# A two-helix minibinder against 4-carboxymuconolactone decarboxylase

The site on this bacterial 4-carboxymuconolactone decarboxylase poses a mixed chemical problem. Its helices present bulky hydrophobic side chains alongside glycine and alanine, with an asparagine among them and a polar loop nearby. A binder must cover this uneven, partly greasy surface without stranding polar groups away from both water and hydrogen-bond partners. All structures and binding effects described here come from computation, and none is an experimental finding.

Target sequence: MTVRVAGEGWGMPLIDQKTKALISIAIDQMALNVTGEGNPFGAHVDMALKQGVTYEELEELIIFASAYTGFNKGATTMGALNKLRHERGDI

Starting binder sequence: SKERIAELQAILAGLEVELEPFNAKMDPYDAELTGLHAEIKASKSKINKEELKKEFKRVFKKNVKVASEAMPVIDAIQKTTSELEKEIEELNN

Predicted starting complex, target first:
């Protein structure tokens, strides 16, 4: 995804930034694009947190999405969230 | 190069073997969680549904622990796959 395409989608007005961040996290989980260098998950979590989403809400999203992605993808995403939480000092 | 592509394919194959014992632990958890999710959805008893949710959370936490232990192997697979995709793209251009 190019910077131009990403910028245009994030600027679209009807769905707010918080909702876009949560959708992006669910997509990251389905694609299992949540770990490793250059993965987008950390940026999407940061965006969600900046919009007032709590870690508890992110955990709920991951569990909810697991019904659609499969629970192993959910478990991996939860592990990635825990790693980010620790790295940020937000234990 | 074709040589680098073959090298990355061999590395990826080895990483997939390293992942096998983690999948052996996680796949049964996935099956159990799938079953628990269906039971929770079907249950009409508030008390039974809450007991099933507690069991779901317990099993899910165990699955998360295994996934976290597998994380370095998963990271390496994603990195190797990305490098492989880049090499294939460069060869075709």
């Amino acid at each position: 995804m190019t910077v131009r395409v990403a910028g245009e989608g994030w600027g679209m007005p009807l769905i707010d930034q918080k909702t876009k961040a949560l959708i992006s996290i669910a997509i990251d989980q389905m694609a299992l694009n949540v770990t490793g260098e250059g993965n987008p998950f950390g940026a999407h979590v940061d965006m969600a947190l900046k919009q007032g989403v709590t870690y508890e809400e992110l955990e709920e999203l991951i569990i909810f999405a697991s019904a659609y992605t499969g629970f192993n993808k959910g478990a991996t995403t939860m592990g990635a969230l825990n790693k980010l939480r620790h790295e940020r000092g937000d234990i | 190069s074709k040589e680098r592509i073959a090298e990355l394919q061999a590395i990826l194959a080895g990483l997939e073997v390293e992942l096998e014992p983690f999948n052996a632990k996680m796949d049964p958890y996935d099956a159990e969680l799938t079953g628990l999710h269906a039971e929770i959805k079907a249950s009409k008893s508030k008390i039974n549904k809450e007991e099933l949710k507690k069991e779901f959370k317990r099993v899910f936490k165990k699955n998360v622990k295994v996934a976290s232990e597998a994380m370095p192997v998963i990271d390496a697979i994603q990195k190797t796959t990305s490098e492989l995709e880049k090499e294939i793209e460069e060869l075709n251009n």

Helix 1 of the binder meets target N72 through M26, D27 and D30, and target F71 through L33 and H37. On helix 2, binder F56, F60, N63, V64 and A67 cover the surface from target I63 to M78. Farther along, binder M71, I74, D75 and Q78 gather around target T35.

Each round mutates the binder and compares the variant with the parent sequence, meaning the best design so far.

## The main helical face

Round 1 combines N63S and D75K, and predicted affinity decreases sharply. In the parent sequence, binder N63 hydrogen-bonds to target N72 and rests against A75, while binder D75 hydrogen-bonds to target T35 and the G36 backbone. Serine has less reach than asparagine, and lysine cannot accept hydrogen bonds as aspartate does. Either could matter, but the variant has no reliable placement on the target to examine.

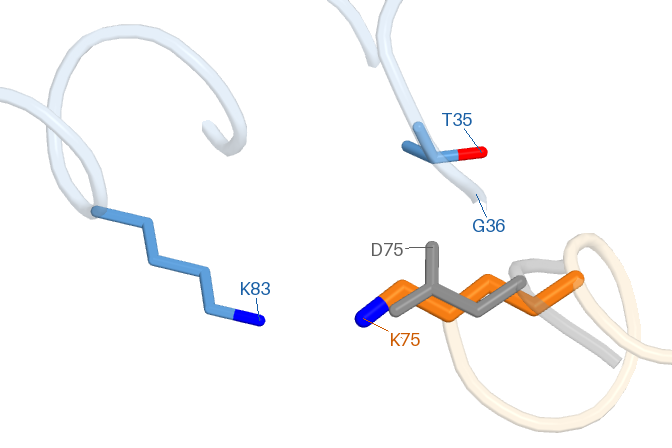
Binder D75K near target T35, G36 and K83, with the old side chain gray, the new one orange and target residues blue. Throughout, dashed lines are the polar contacts of just the one model drawn; the text goes by what most predictions agree on, which may be fewer bonds.

In round 2, E50K with K57R is predicted to be harmless. Neither helix 2 position makes lasting contact with the target before or after mutation, which may explain why even a charge reversal has little effect. The parent sequence is retained.

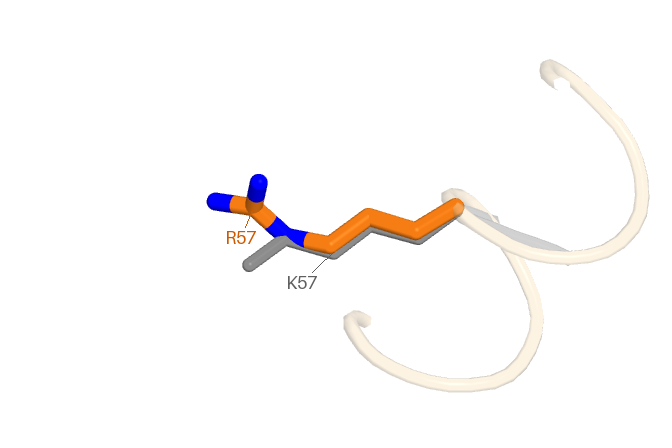
Binder K57R, with no target residue close enough to be drawn.

Round 3 tests M26I alone, which is predicted to be very harmful. Binder M26 lies against target N72, and with isoleucine there the complex cannot be modelled with confidence. Both residues are hydrophobic, so shape is the likely issue: methionine is long and flexible, whereas isoleucine branches close to the backbone.

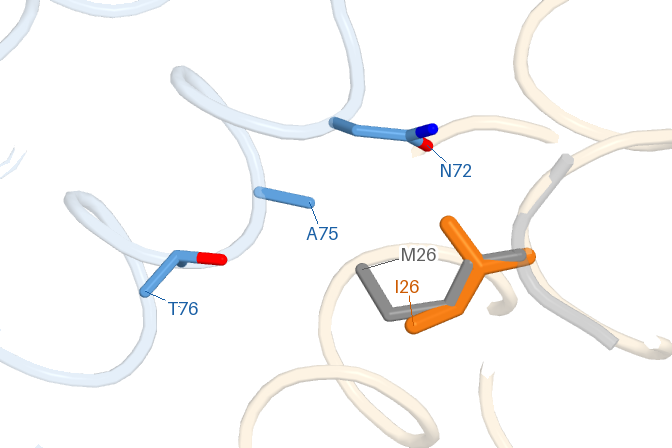
Binder M26I beside target N72, A75 and T76.

The L33V and V64E variant of round 4 ranks far lower. Binder L33 ordinarily touches target F71, and binder V64 sits against target A75 and M78. Valine may fall short of the ring, while glutamate brings charge to a nonpolar patch. No dependable binding geometry emerges, and the two effects cannot be separated.

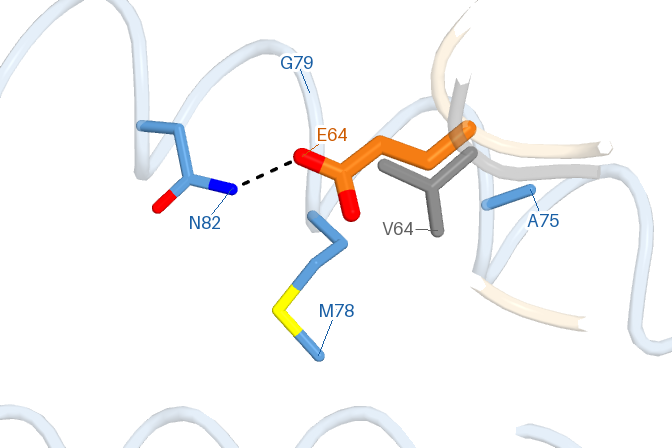
Binder V64E near target A75, M78, G79 and N82.

Round 5, with N63M and Q78E, gives a poorer predicted binder. Binder M63 contacts target F71, N72 and A75 but gives up the hydrogen bond to N72, and binder M26, D27 and D30 lose that residue too. Binder E78 stays against target T35 but no longer bonds to the L32 backbone, consistent with losing glutamine's amide donor. The added hydrophobic contact apparently does not repay these losses.

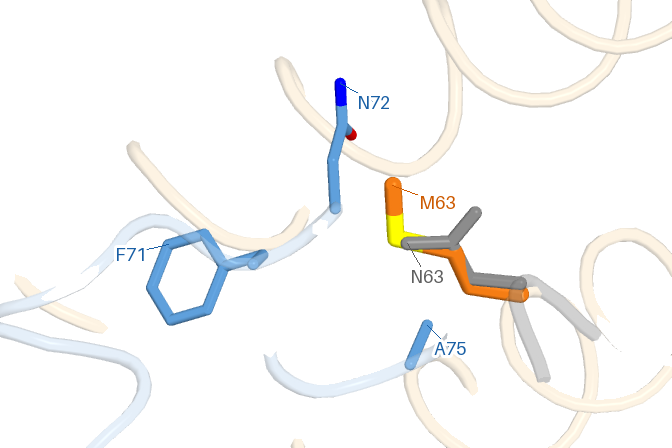
Binder N63M beside target F71, N72 and A75.

With L33Y and V64I in round 6, the design is predicted to bind much worse. Both mutations add bulk, one against target F71 and the other against target A75 and M78, and the variant's position becomes uncertain. Crowding is plausible, although the pair does not reveal which site is responsible.

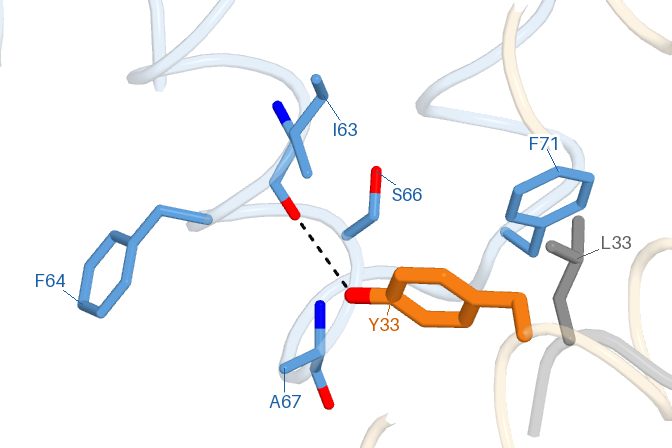
Binder L33Y near target I63, F64, S66, A67 and F71.

Round 7 introduces M26K and H37A, and predicted affinity falls steeply, leaving no credible complex. Lysine puts a charge where methionine met target N72, and alanine removes the ring that covered target A67 and F71. Position 26 has already proved sensitive, so the role of binder H37 remains unclear.

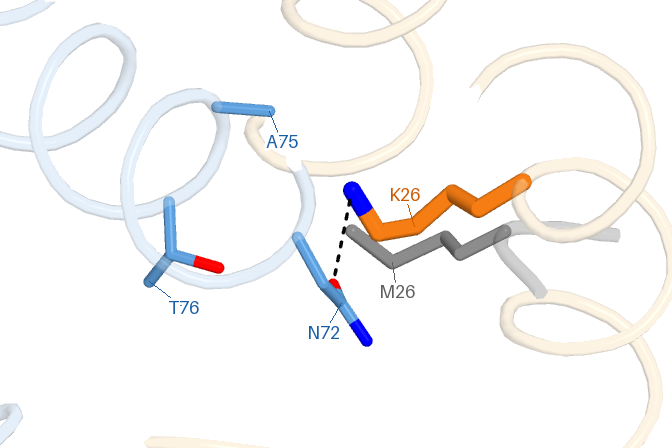
Binder M26K near target N72, A75 and T76.

F60Y, the only mutation in round 8, is predicted to be severely harmful. Binder F60 nestles among target I63, G74, A75 and M78, where the lack of a glycine side chain leaves room for a ring. One added hydroxyl is enough to prevent a confident placement, suggesting a snug, nonpolar fit. The starting design remains the parent sequence.

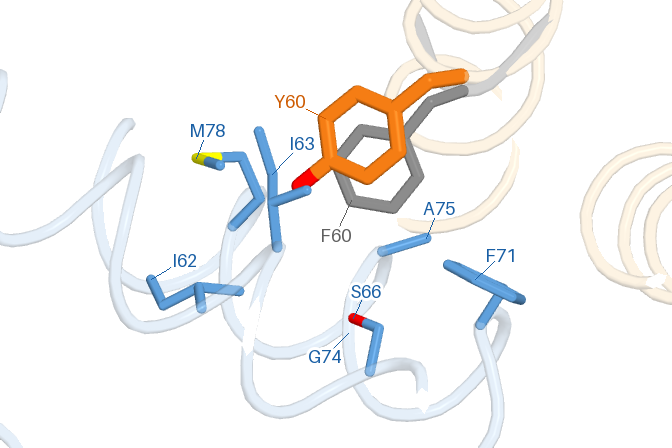
Binder F60Y among target I62, I63, S66, F71, G74, A75 and M78.

## The target backbone and the T35 loop

Round 9 pairs D30Q with M71L, and predicted affinity increases. Binder D30 only rested against target N72, whereas Q30 also hydrogen-bonds to the backbone of target F71 and N72. Binder L71 keeps methionine's contacts with target T35 and G79 but loses A80. Glutamine's extra reach offers an explanation, though neither mutation is tested alone. Both enter the parent sequence.

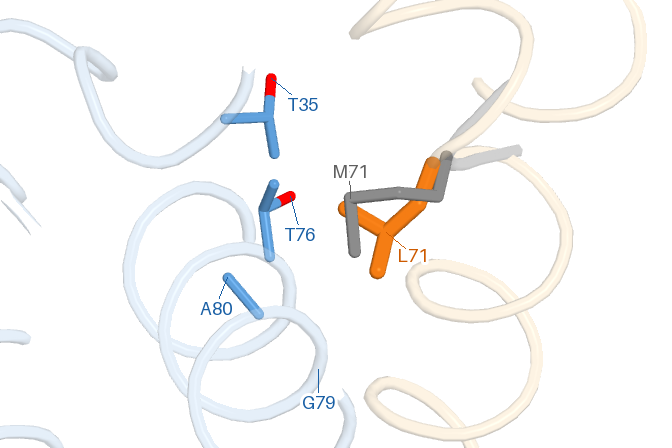
Binder M71L beside target T35, T76, G79 and A80.

D75T in round 10 leaves predicted affinity about the same. In the current parent sequence, binder D75 touches target T35 and G36 and bonds to the G36 backbone. Threonine still touches G36 but bonds to T35 instead, so one polar interaction seems to replace another. The mutation is not carried forward.

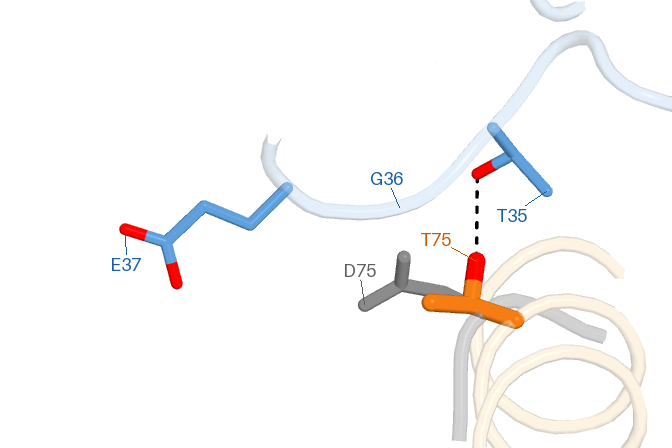
Binder D75T beside target T35, G36 and E37.

Round 11 applies N63G and L71M, producing a far poorer predicted binder with no trustworthy docked structure. Glycine removes the side chain that engages target N72 and A75, and it also tends to destabilize helices. Methionine merely restores the starting residue near target T35 and G79, so N63G is the likelier cause.

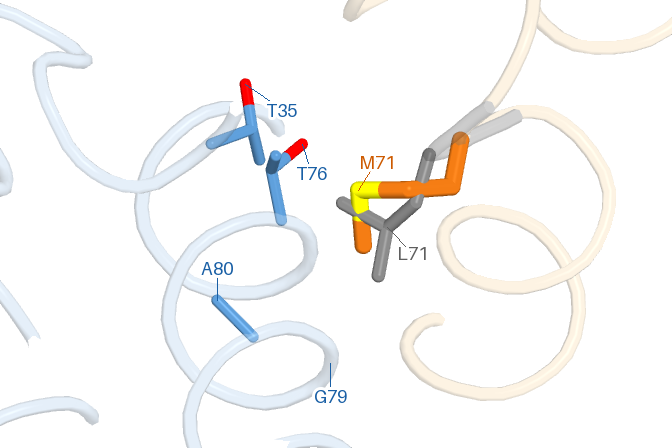
Binder L71M near target T35, T76, G79 and A80.

## Around target F71

The round 12 variant, Q30E with F56Y, ranks lower. Binder E30 preserves the backbone hydrogen bonds to target F71 and N72 and adds packing against F71. Binder Y56 keeps target F71 but loses I63. Meanwhile, binder F60 trades target A75 for F71, and binder K79 picks up target E37, suggesting a shift in how helix 2 sits.

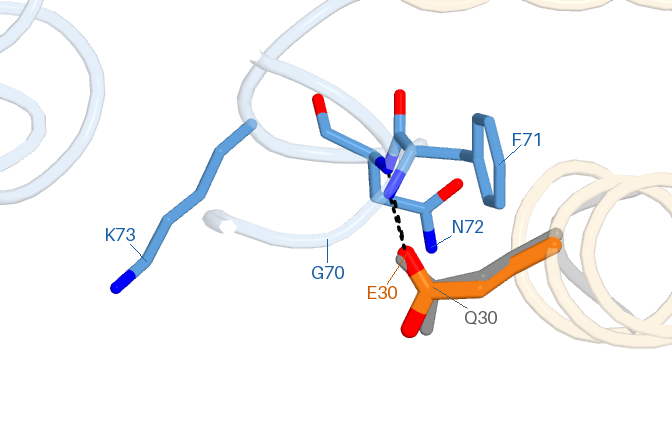
Binder Q30E beside target G70, F71, N72 and K73.

Round 13 isolates F56Y, which is predicted to be harmful. Position 56 again loses target I63, and binder F60 again trades target A75 for F71. Binder Q30 gains contact with target F71 as binder H37 loses it. The larger, more polar ring may disturb neighboring packing, and it could account for the previous decline without any penalty from Q30E.

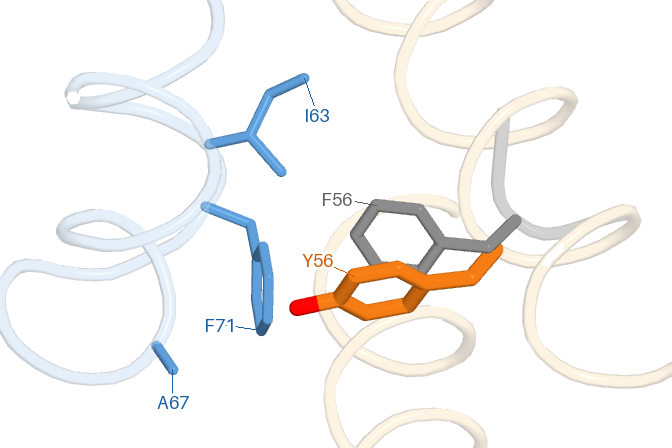
Binder F56Y near target I63, A67 and F71.

Q9K and F56L, tested in round 14, yield a better predicted binder. Position 9 on helix 1 has no persistent target contact with either residue. Binder L56 keeps target F71 and, like tyrosine, loses I63, so that loss alone is unlikely to explain the tyrosine result. Here binder F60 gains target F71 while keeping A75. A smaller neighbor may let its ring settle better, although Q9K could contribute indirectly. The parent sequence takes both mutations.

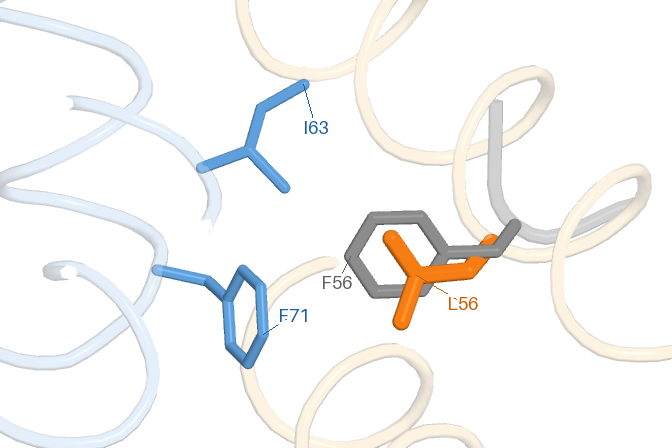
Binder F56L near target I63 and F71.

## The end of helix 2

In round 15, K86R is predicted to be helpful. Binder K86 had no stable partner, but R86 forms a salt bridge with target E37. Binder Q78 also gains a hydrogen bond to target T35, and binder K79 settles against target G36 and E37. Since the charge is unchanged, arginine's reach and broad guanidinium group probably account for the gain. This variant becomes the parent sequence.

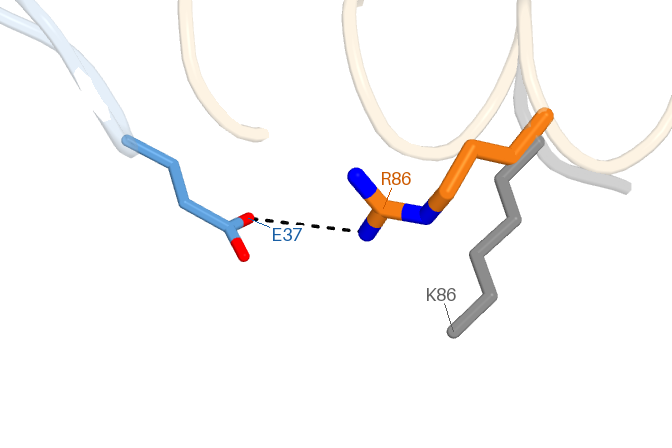
Binder K86R beside target E37.

## Contacts across both helices

M26N with Q30N in round 16 is predicted to bind far worse, and its placement is unresolved. Both mutations shorten side chains facing target N72. Position 26 loses its hydrophobic chain, while position 30 keeps an amide that may no longer reach the backbone of target F71 and N72. Either could be responsible.

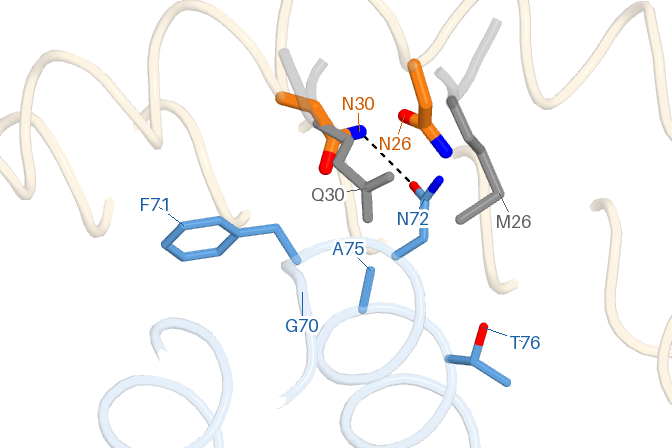
Binder Q30N and M26N near target G70, F71, N72, A75 and T76.

Round 17 combines L33I and V64E, and the variant ranks much lower, without a convincing bound arrangement. Isoleucine alters the shape presented to target F71, and glutamate again faces target A75 and M78. The resemblance to round 4 fits a penalty for burying charge, but both rounds also replace binder L33.

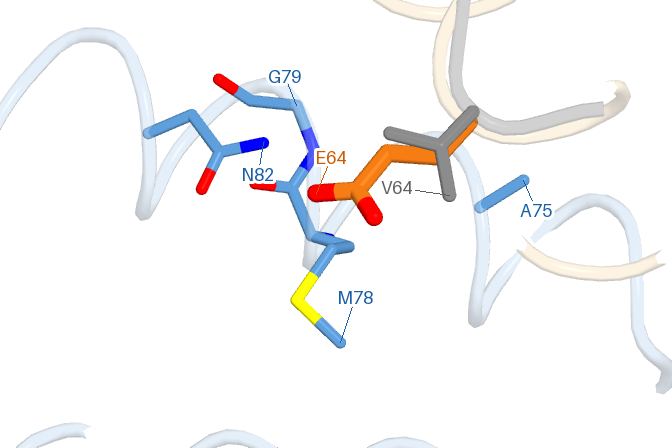
Binder V64E near target A75, M78, G79 and N82, with the variant laid onto the earlier design's pose.

For F60N and R86K in round 18, predicted affinity decreases greatly, and no reliable complex forms. Lysine reverses the mutation that bridged to target E37, but the round 14 design tolerated it, which points to F60N. A small polar amide presumably cannot fill the space among target I63, F71, G74, A75 and M78.

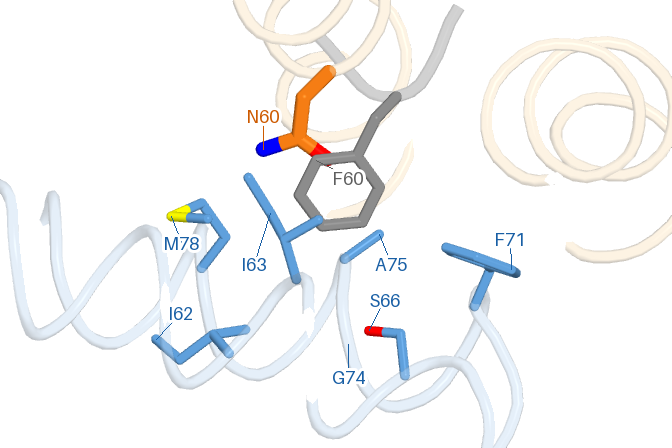
Binder F60N among target I62, I63, S66, F71, G74, A75 and M78.

Round 19 tests Q30M and R86Y, a pair predicted to be strongly harmful. Binder M30 lies against target F71 and N72 but cannot reproduce glutamine's backbone hydrogen bonds. Binder Y86 loses the salt bridge, and binder K79 leaves target G36 and E37. New contacts from binder D75 to target T35 and G36 evidently do not compensate.

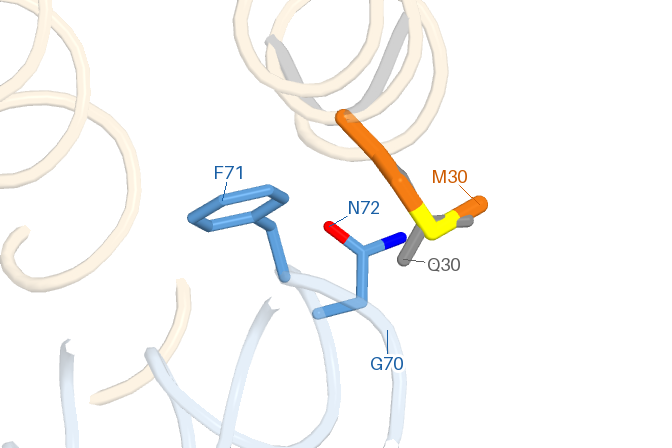
Binder Q30M beside target G70, F71 and N72.

## The interface as a whole

The best design is the round 15 sequence, carrying Q9K, D30Q, F56L, M71L and K86R. It is predicted to bind far better than the starting design, and its interface is modelled with confidence.

Final binder sequence: SKERIAELKAILAGLEVELEPFNAKMDPYQAELTGLHAEIKASKSKINKEELKKELKRVFKKNVKVASEALPVIDAIQKTTSELEREIEELNN

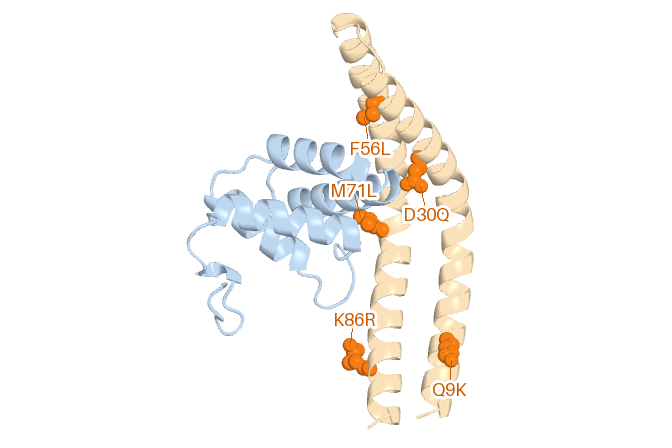
The final complex, with the target pale blue, the binder pale orange and side chains that differ from the start shown as orange spheres.

The predictions favor a closely fitted hydrophobic center. Binder position 60 calls for phenylalanine in the hollow around target G74, and position 26 for flexible methionine against target N72. Leucine at 33, histidine at 37, valine at 64, and leucine at 56 and 71 complete the favored packing, although their individual contributions are not isolated.

Around that center, the predictions favor polar side chains of the right length. Binder D27 and N63 bond to target N72, while Q30 reaches the backbone of target F71 and N72. At the target's loop, aspartate or threonine suits binder position 75, glutamine at 78 bonds to target L32 and T35, and arginine at 86 pairs with target E37.

The clearest substitutions to avoid are tyrosine at binder positions 56 and 60, asparagine at 60 and isoleucine at 26. Paired mutations also argue, less decisively, against charge at 64 and against giving up the hydrogen-bonding side chains at 30 and 63.